# Recognition of a hydrophobic, cationic surface on a glycosyltransferase-like domain

A surface that mixes exposed hydrocarbon with positive charge poses a double problem: a binder must cover the nonpolar groups without stranding the charged ones away from water. Such a site, rich in leucine, aromatic rings and arginine, was presented by a glycosyltransferase subfamily 4-like N-terminal domain-containing protein.

Target sequence: MRRLTVVLLLPARHSGGVERSTLEIAAALVAAGHRALVVSAGGRLVQPLLDSGAEHLTLDIGRKSLLTLRHLPTLRRLFAEVGADIVHARSRLPAWLGLYAIRAMPAAQRPHWVTTVHGLNSPSRYSAVMTSGERVICVSNSVRDYVRRHYPTVPEATLQVIPRGVDVAQWKARCCCCRGGAPA

Starting sequence of the 64-residue minibinder: MKKKLSEEEAEELIAEKFEDLFDEALEKSDEDDGDEFLRYMYKYRIALAKEYGIDVDESDFDLN

Predicted structure:
Amino acid sequence: MRRLTVVLLLPARHSGGVERSTLEIAAALVAAGHRALVVSAGGRLVQPLLDSGAEHLTLDIGRKSLLTLRHLPTLRRLFAEVGADIVHARSRLPAWLGLYAIRAMPAAQRPHWVTTVHGLNSPSRYSAVMTSGERVICVSNSVRDYVRRHYPTVPEATLQVIPRGVDVAQWKARCCCCRGGAPA
Amino acid sequence: MKKKLSEEEAEELIAEKFEDLFDEALEKSDEDDGDEFLRYMYKYRIALAKEYGIDVDESDFDLN
């Protein structure tokens, strides 16, 4: 399989669960022989990300500010310069920036656009961007059912349930740590 | 007469209303026309700055 360049758009710093899953995804991409580039405000995630072999660009794309929109040209140039194959957004404001940056690119250079819906945000035009991916990853059946109910024009074929396993991994990690150190 | 806001106070006000401002700009623009949306959001920034006495150099917000 050809090496892919995947750009991950992370929300504002200190977004705990999304940060942790992004580190896991980036590490898995690198382990599979792909290039993973994370765009975020920086912070505690940067060093573990670099240690895993992924790359990071510091750009505060999740801050709820009108000045955040100034990052659009930078993202557009970044996607073109790295030859992004896939851009994956995991929260609403970064997704709007990514979407508009991609739409500003020549069609032949556009990466594939993927979004993940984590929660049941109140329906709105702002929130609807999380359903705009060519592939829309839903973290649970409940999230998929919510998307179908509130965004009925989204093609069902684009919705894919990929349970994060955060809750399962958390339970397994607790049980495994207890079992590994103490027999039950 | 409106009270001047610090940059930090202005950003807190914007963050409080961000989703509503974003929805309004999306409603008033073609969803497929990102340039129109950006011009609307830029106009909101200018209007807010004028209302609260924040100096804005329009050249500092060149989005292209």

The binder's first helix lay against the target's Lys64–Leu66 loop, Trp96, Arg125 and Tyr126, while its second helix met Leu66, Leu69, Leu72 and Tyr100. A script chose the replacements, and each variant was compared with the parent sequence, the best design up to that point. All structures and changes in binding came from computation, not measurement.

## p.Leu38Gln

According to the prediction, p.Leu38Gln made the binder better at holding the target. In the second helix, leucine had packed against the target's Leu69 and Leu72; glutamine kept only Leu72. The contacts did not explain the gain, although an amide might suit a partly solvated position. The replacement entered the parent sequence.

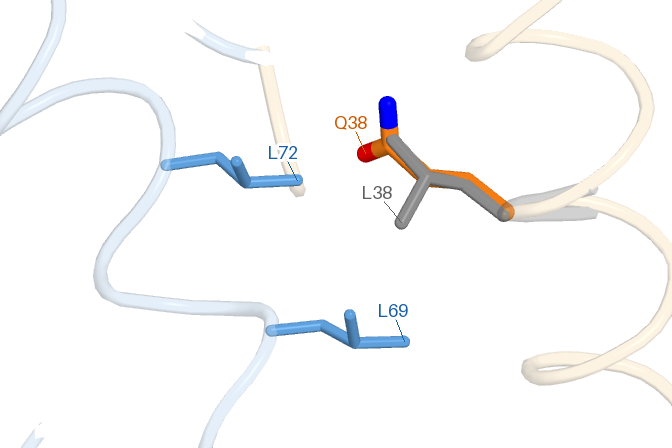
The p.Leu38Gln replacement beside target Leu69 and Leu72, with the old side chain gray, the new one orange and target residues blue. In every panel, a dashed line is a polar contact in that particular model; the description keeps to bonds found in a majority of the models.

## p.Leu26Met

On this prediction, p.Leu26Met would make binding much weaker. Leu26, in the first helix, had rested on the target's Trp96 and Arg125 and formed a backbone hydrogen bond with the latter. The variant could not be placed reliably. Methionine is also hydrophobic but longer and more flexible, suggesting that shape mattered here.

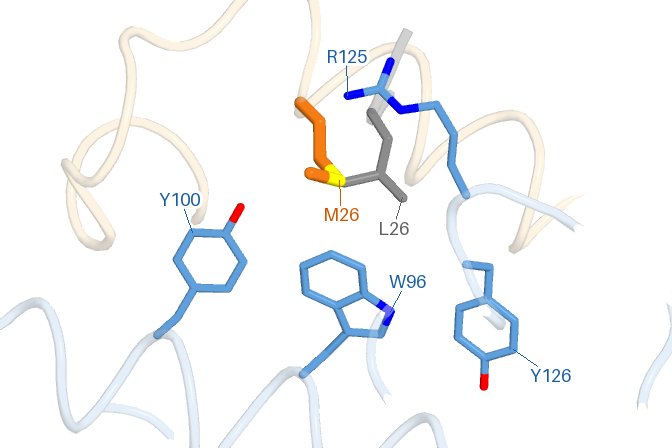
The p.Leu26Met replacement with target Trp96, Tyr100, Arg125 and Tyr126.

## p.Leu21Ala

Variant p.Leu21Ala, assessed against the target, showed a large loss in predicted affinity. Leu21 of the first helix had made no persistent target contact, yet alanine left the binding arrangement uncertain. The interface offered no explanation; the leucine may have supported the binder's own fold.

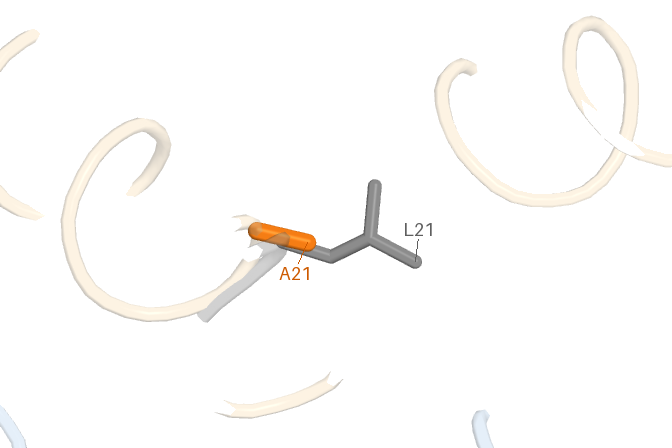
The p.Leu21Ala replacement, with no target residue near enough to draw.

## p.Leu26Ser

The modelled interaction of the p.Leu26Ser variant lost much of the parent sequence's strength. No dependable complex emerged. Small, polar serine presumably could not supply the nonpolar surface that leucine had laid against the target's Trp96 and the aliphatic stem of Arg125.

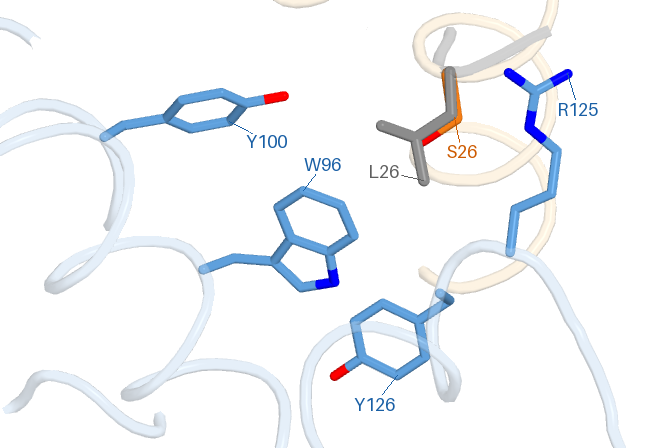
The p.Leu26Ser variant superposed on the earlier design's pose, with target Trp96, Tyr100, Arg125 and Tyr126.

## p.Glu11Asp

With p.Glu11Asp, the predicted interaction was undermined. Glu11, in the first helix, had hydrogen-bonded to the target's Ser65, whereas the variant's position was unresolved. Aspartate retains the charge but is a methylene shorter and less favorable in helices, and either difference could have contributed.

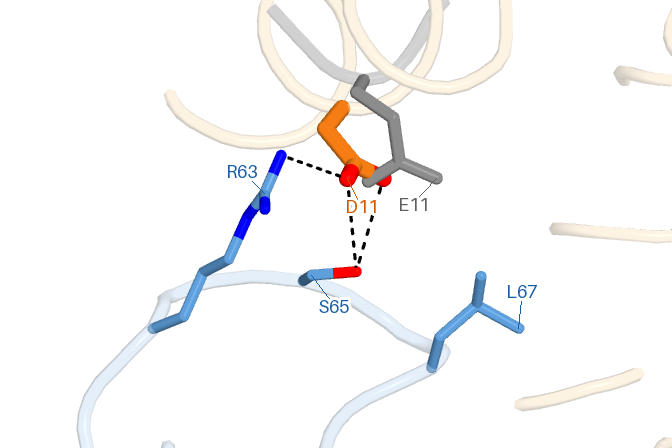
The p.Glu11Asp replacement with target Arg63, Ser65 and Leu67.

## p.Leu26Tyr and p.Phe37Ile

Together, p.Leu26Tyr and p.Phe37Ile were predicted to make the binder worse at holding the target. Leu26 had adjoined the target's Trp96 and Arg125, and Phe37, in the second helix, had touched its Leu69 and Tyr100. One position gained a ring as the other lost one, and no convincing arrangement resulted. Their effects could not be separated.

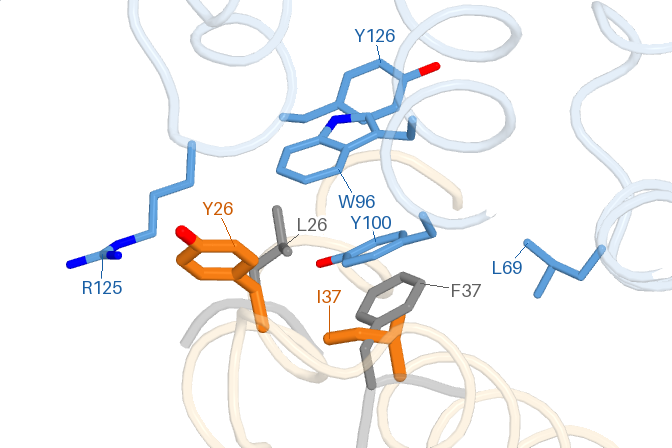
The p.Leu26Tyr and p.Phe37Ile replacements with target Leu69, Trp96, Tyr100, Arg125 and Tyr126.

## p.Phe37Tyr

By computation, p.Phe37Tyr would make binding far weaker. Adding a hydroxyl to the ring that had packed on the target's Leu69 and Tyr100 left no trustworthy model of the complex. There may have been too little room for it, or no hydrogen-bonding partner to repay its removal from water.

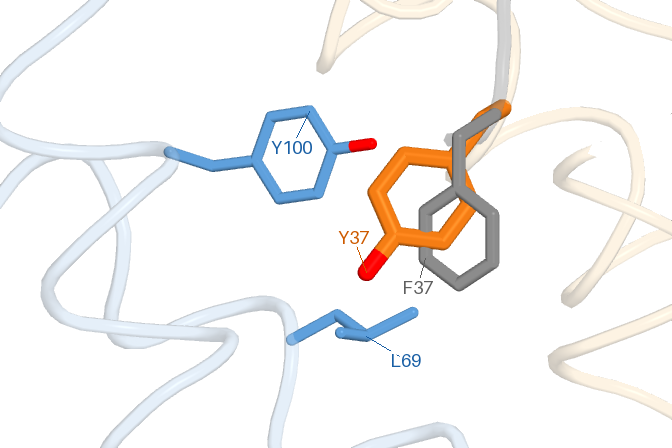
The p.Phe37Tyr replacement with target Leu69 and Tyr100.

## p.Glu11Ser and p.Asn64Gln

The variant combining p.Glu11Ser and p.Asn64Gln showed a steep fall in computed affinity. Its placement was uncertain, as was the fate of the hydrogen bond from position 11 to the target's Ser65. The binder's terminal Asn64 had lacked a lasting contact. Shortening Glu11 was therefore the likelier cause, though it was not isolated here.

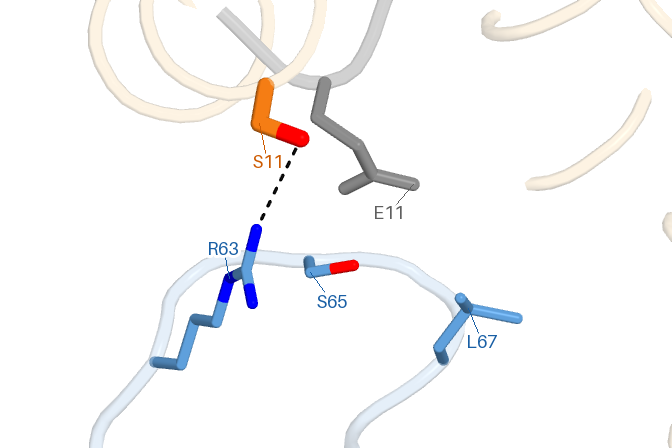
The p.Glu11Ser replacement with target Arg63, Ser65 and Leu67.

## p.Asp32Asn

The predicted interaction of the p.Asp32Asn variant gained strength over the parent sequence. Asp32, in the loop between the helices, had formed a salt bridge with the target's Arg103; neutral asparagine only grazed that residue. Elsewhere, binder Phe18 acquired packing on target Leu66, and binder Asp60 a backbone hydrogen bond to target Arg70. Exposed ion pairs often contribute little because water competes for both charges, and giving this one up may have let the binder settle differently. The replacement was carried forward.

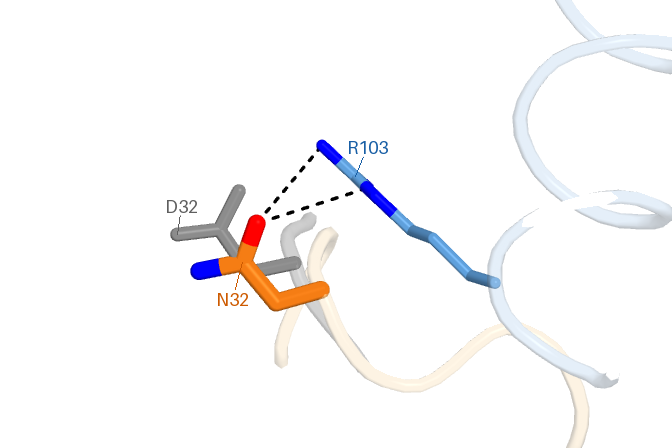
The p.Asp32Asn replacement with target Arg103.

## p.Tyr44Ile and p.Phe61Tyr

With p.Tyr44Ile and p.Phe61Tyr, the modelled interaction was reinforced. Both positions kept their partners: residue 44, in the second helix, packed on the target's Leu66, and residue 61, in the tail, on its Leu67. Binder Leu21 now reached Leu66 and binder Tyr42 reached Leu67, while Gln38 exchanged packing on target Leu72 for a hydrogen bond to the backbone of Leu69. The pair seemed to improve the fit around these exposed leucines. Neither could be credited alone, and both were retained.

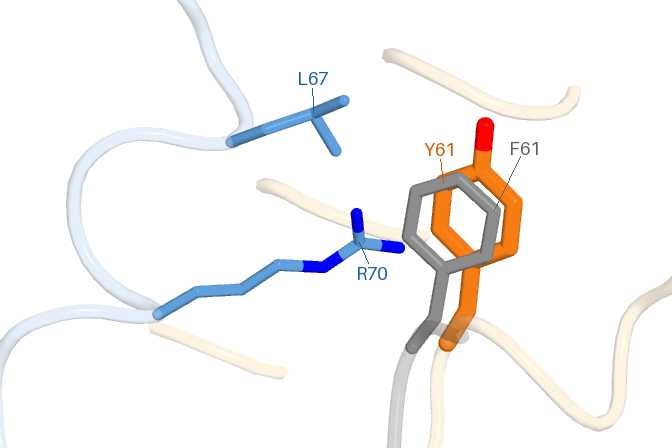
The p.Phe61Tyr replacement with target Leu67 and Arg70.

## p.Arg45Met and p.Tyr61Phe

According to the prediction, p.Arg45Met with p.Tyr61Phe loosened the binder's hold on the target. Arg45, in the second helix, had lain against target Leu66 and Leu67; methionine kept only Leu66. Phe61 touched Leu66 as well as Leu67.

The first helix also changed partners. Glu11 and Glu19 gained salt bridges to target Arg63 and Lys64, respectively, but Glu11 lost Ser65, and Phe18 lost Leu66 and Tyr126. The new ion pairs apparently did not compensate, although the loss could not be assigned to either replacement.

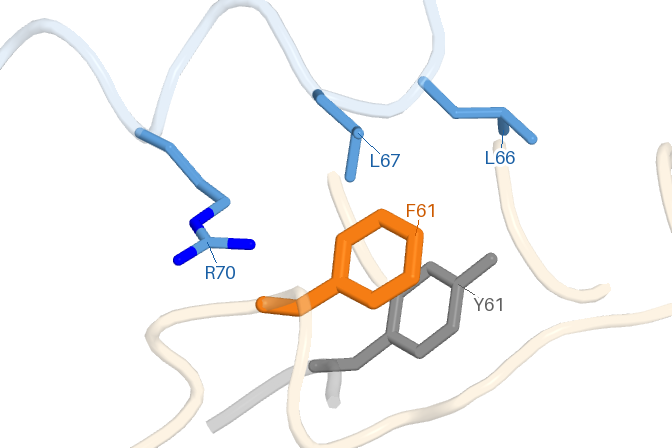
The p.Tyr61Phe replacement with target Leu66, Leu67 and Arg70.

## p.Phe37Val and p.Met41Leu

On this prediction, p.Phe37Val with p.Met41Leu would make binding stronger. Val37 kept the contact with the target's Tyr100 but relinquished Leu69, while position 41, a helical turn away, switched from target Leu66 to Leu69. The smaller valine may have made room for the branched leucine.

Binder Asp23 gained a hydrogen bond to the backbone of target Arg125, and Leu26 gained packing on Tyr126. The hydrogen bond from Glu11 to target Ser65 disappeared, as did the backbone bonds of Leu26 to Arg125 and Glu31 to Arg103. Both replacements joined the parent sequence, their separate contributions unknown.

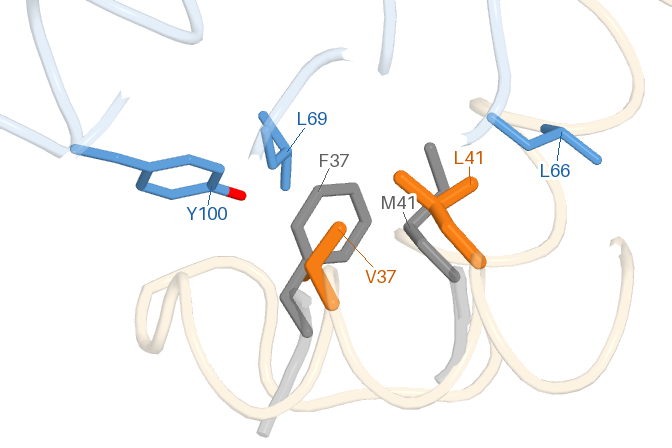
The p.Phe37Val and p.Met41Leu replacements with target Leu66, Leu69 and Tyr100.

## p.Lys50Arg

Variant p.Lys50Arg showed essentially no change in predicted affinity. Neither side chain engaged the target consistently from this second-helix position, and the charge was conserved. The parent sequence kept lysine.

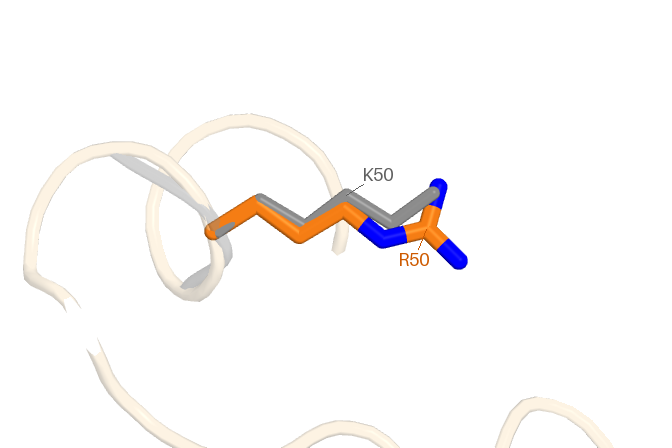
The p.Lys50Arg replacement, with no target residue within drawing range.

## p.Leu26Tyr

The computed interaction of the p.Leu26Tyr variant lost considerable strength against the parent sequence. Tyrosine still met the target's Trp96 and Arg125 but no longer Tyr126, and binder Asp23 lost its hydrogen bond to the Arg125 backbone. Gains elsewhere, a hydrogen bond from Gln38 to the backbone of target Leu69 and packing of Leu41 on Leu66, did not offset this. Taken with methionine and serine, the result suggested a niche matched to leucine's size and branching.

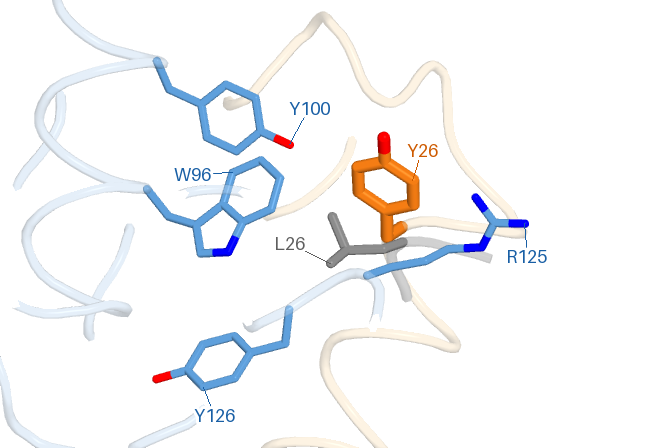
The p.Leu26Tyr replacement with target Trp96, Tyr100, Arg125 and Tyr126.

## p.Gln38Leu

With p.Gln38Leu, the predicted interaction was weakened. Glutamine had packed on the target's Leu69, and the restored leucine added Leu72 and Tyr100. The binder also gained contacts from Glu11 to target Ser65, Leu41 to Leu66 and Asp60 to Arg70, the last a salt bridge. However, Leu21 lost target Leu66, Leu26 lost Tyr126 and Tyr42 lost Leu67. Richer local packing apparently came at the expense of the wider fit, and glutamine stayed.

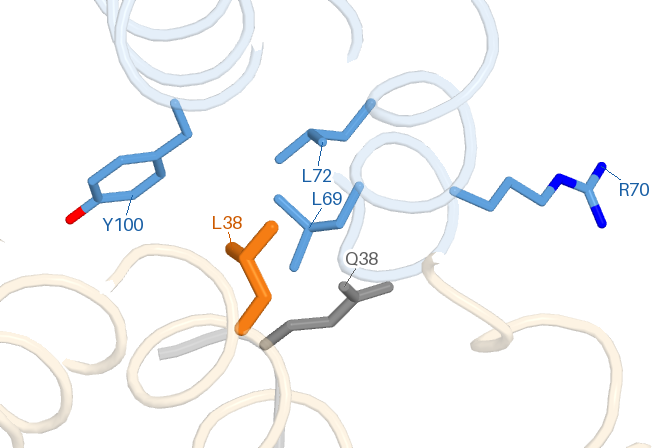
The p.Gln38Leu replacement with target Leu69, Arg70, Leu72 and Tyr100.

## p.Glu19Trp and p.Glu31Asn

The combination of p.Glu19Trp and p.Glu31Asn was predicted to make the binder far worse at holding the target. Glu19, in the first helix, had paired with target Arg92 and packed on Tyr126. Glu31, in the loop, had paired with Arg125 and made a backbone hydrogen bond to Tyr100. The variant found no reliable placement. Removal of either carboxylate, or the bulk of the indole, could have been responsible.

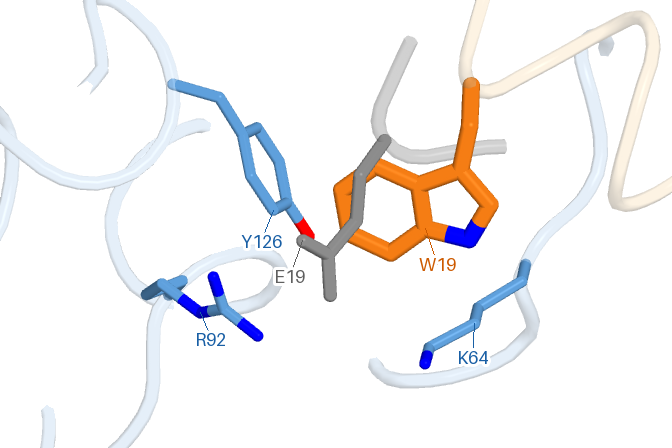
The p.Glu19Trp replacement superposed on the earlier design's pose, with target Lys64, Arg92 and Tyr126.

## p.Phe18Leu

In the model, p.Phe18Leu would make binding much weaker. From the first helix, phenylalanine had spanned the target's Lys64, Ser65, Leu66, Leu93 and Tyr126. With leucine, the complex was poorly defined. A broad, flat ring was probably needed to bridge these separate stretches of the target.

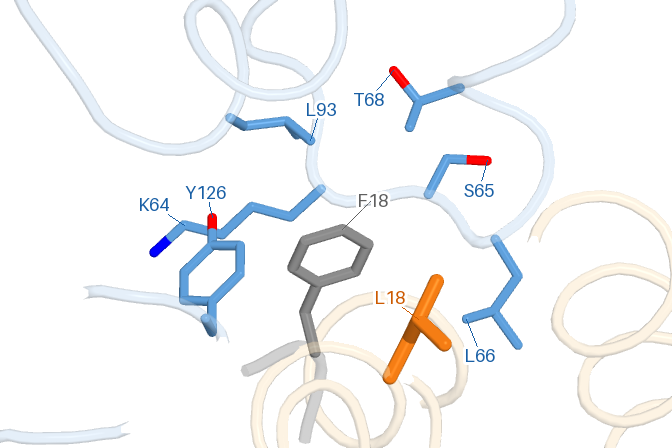
The p.Phe18Leu variant superposed on the earlier design's pose, with target Lys64, Ser65, Leu66, Thr68, Leu93 and Tyr126.

## p.Leu41Tyr and p.Asp60Gln

The variant carrying p.Leu41Tyr and p.Asp60Gln showed a large loss in computed affinity. Position 41 still packed on the target's Leu69, and position 60, in the tail, kept its backbone hydrogen bond to Arg70. Binder Phe22 gained target Leu69, and Tyr42 gained Leu66 and Leu69, but Ile14 and Leu21 lost Leu66, and Phe18 lost Ser65. The larger ring may have displaced the first helix, though the lost charge could also have mattered.

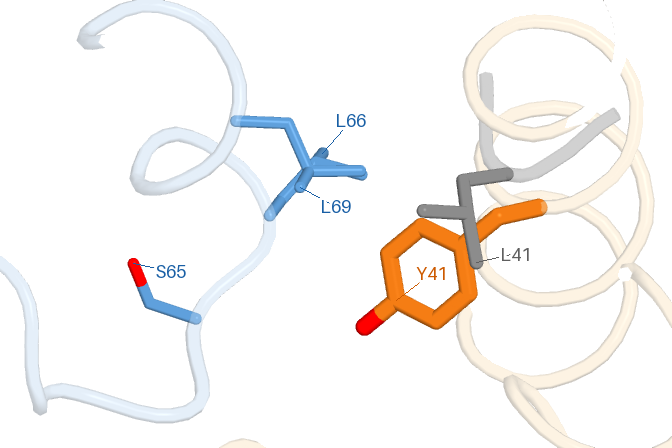
The p.Leu41Tyr replacement with target Ser65, Leu66 and Leu69.

## What the site favored

The best design carried p.Asp32Asn, p.Phe37Val, p.Leu38Gln, p.Met41Leu, p.Tyr44Ile and p.Phe61Tyr. It was predicted to bind far better than the starting sequence, through a confidently modelled interface.

Final sequence: MKKKLSEEEAEELIAEKFEDLFDEALEKSDENDGDEVQRYLYKIRIALAKEYGIDVDESDYDLN

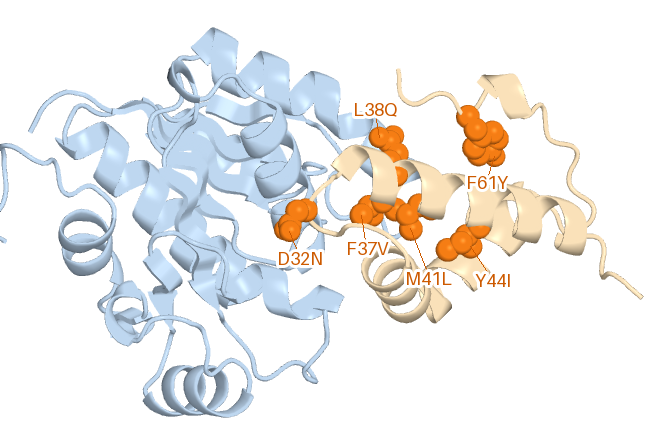
The whole final complex, with the target pale blue, the binder pale orange and side chains that differ from the start as orange spheres.

The predictions favored closely fitted nonpolar packing. On the binder's first helix, that meant an aromatic ring at 18 and leucine at 26, with Phe22 also covering the target's Trp96 and Tyr126. Binder Ile14, Leu21, Ile44 and the stem of Arg45 surrounded target Leu66. Compact aliphatic residues at 37 and 41, favored as a pair, met target Tyr100 and Leu69, and glutamine was preferred to leucine at 38. Binder Tyr42 and Tyr61 covered target Leu67.

Among polar groups, the favored design kept Glu19 and Glu31 opposite target Arg92 and Arg125, and Asp23 against the backbone of Arg125 and Tyr126, whereas neutral asparagine was preferred at 32. The predictions argued against shrinking binder residues 11, 18 or 21, replacing Leu26, and introducing tyrosine at 37 or, less certainly, 41. They also disfavored variants that gained a salt bridge or local contact while giving up packing on the target's Leu66 and Tyr126.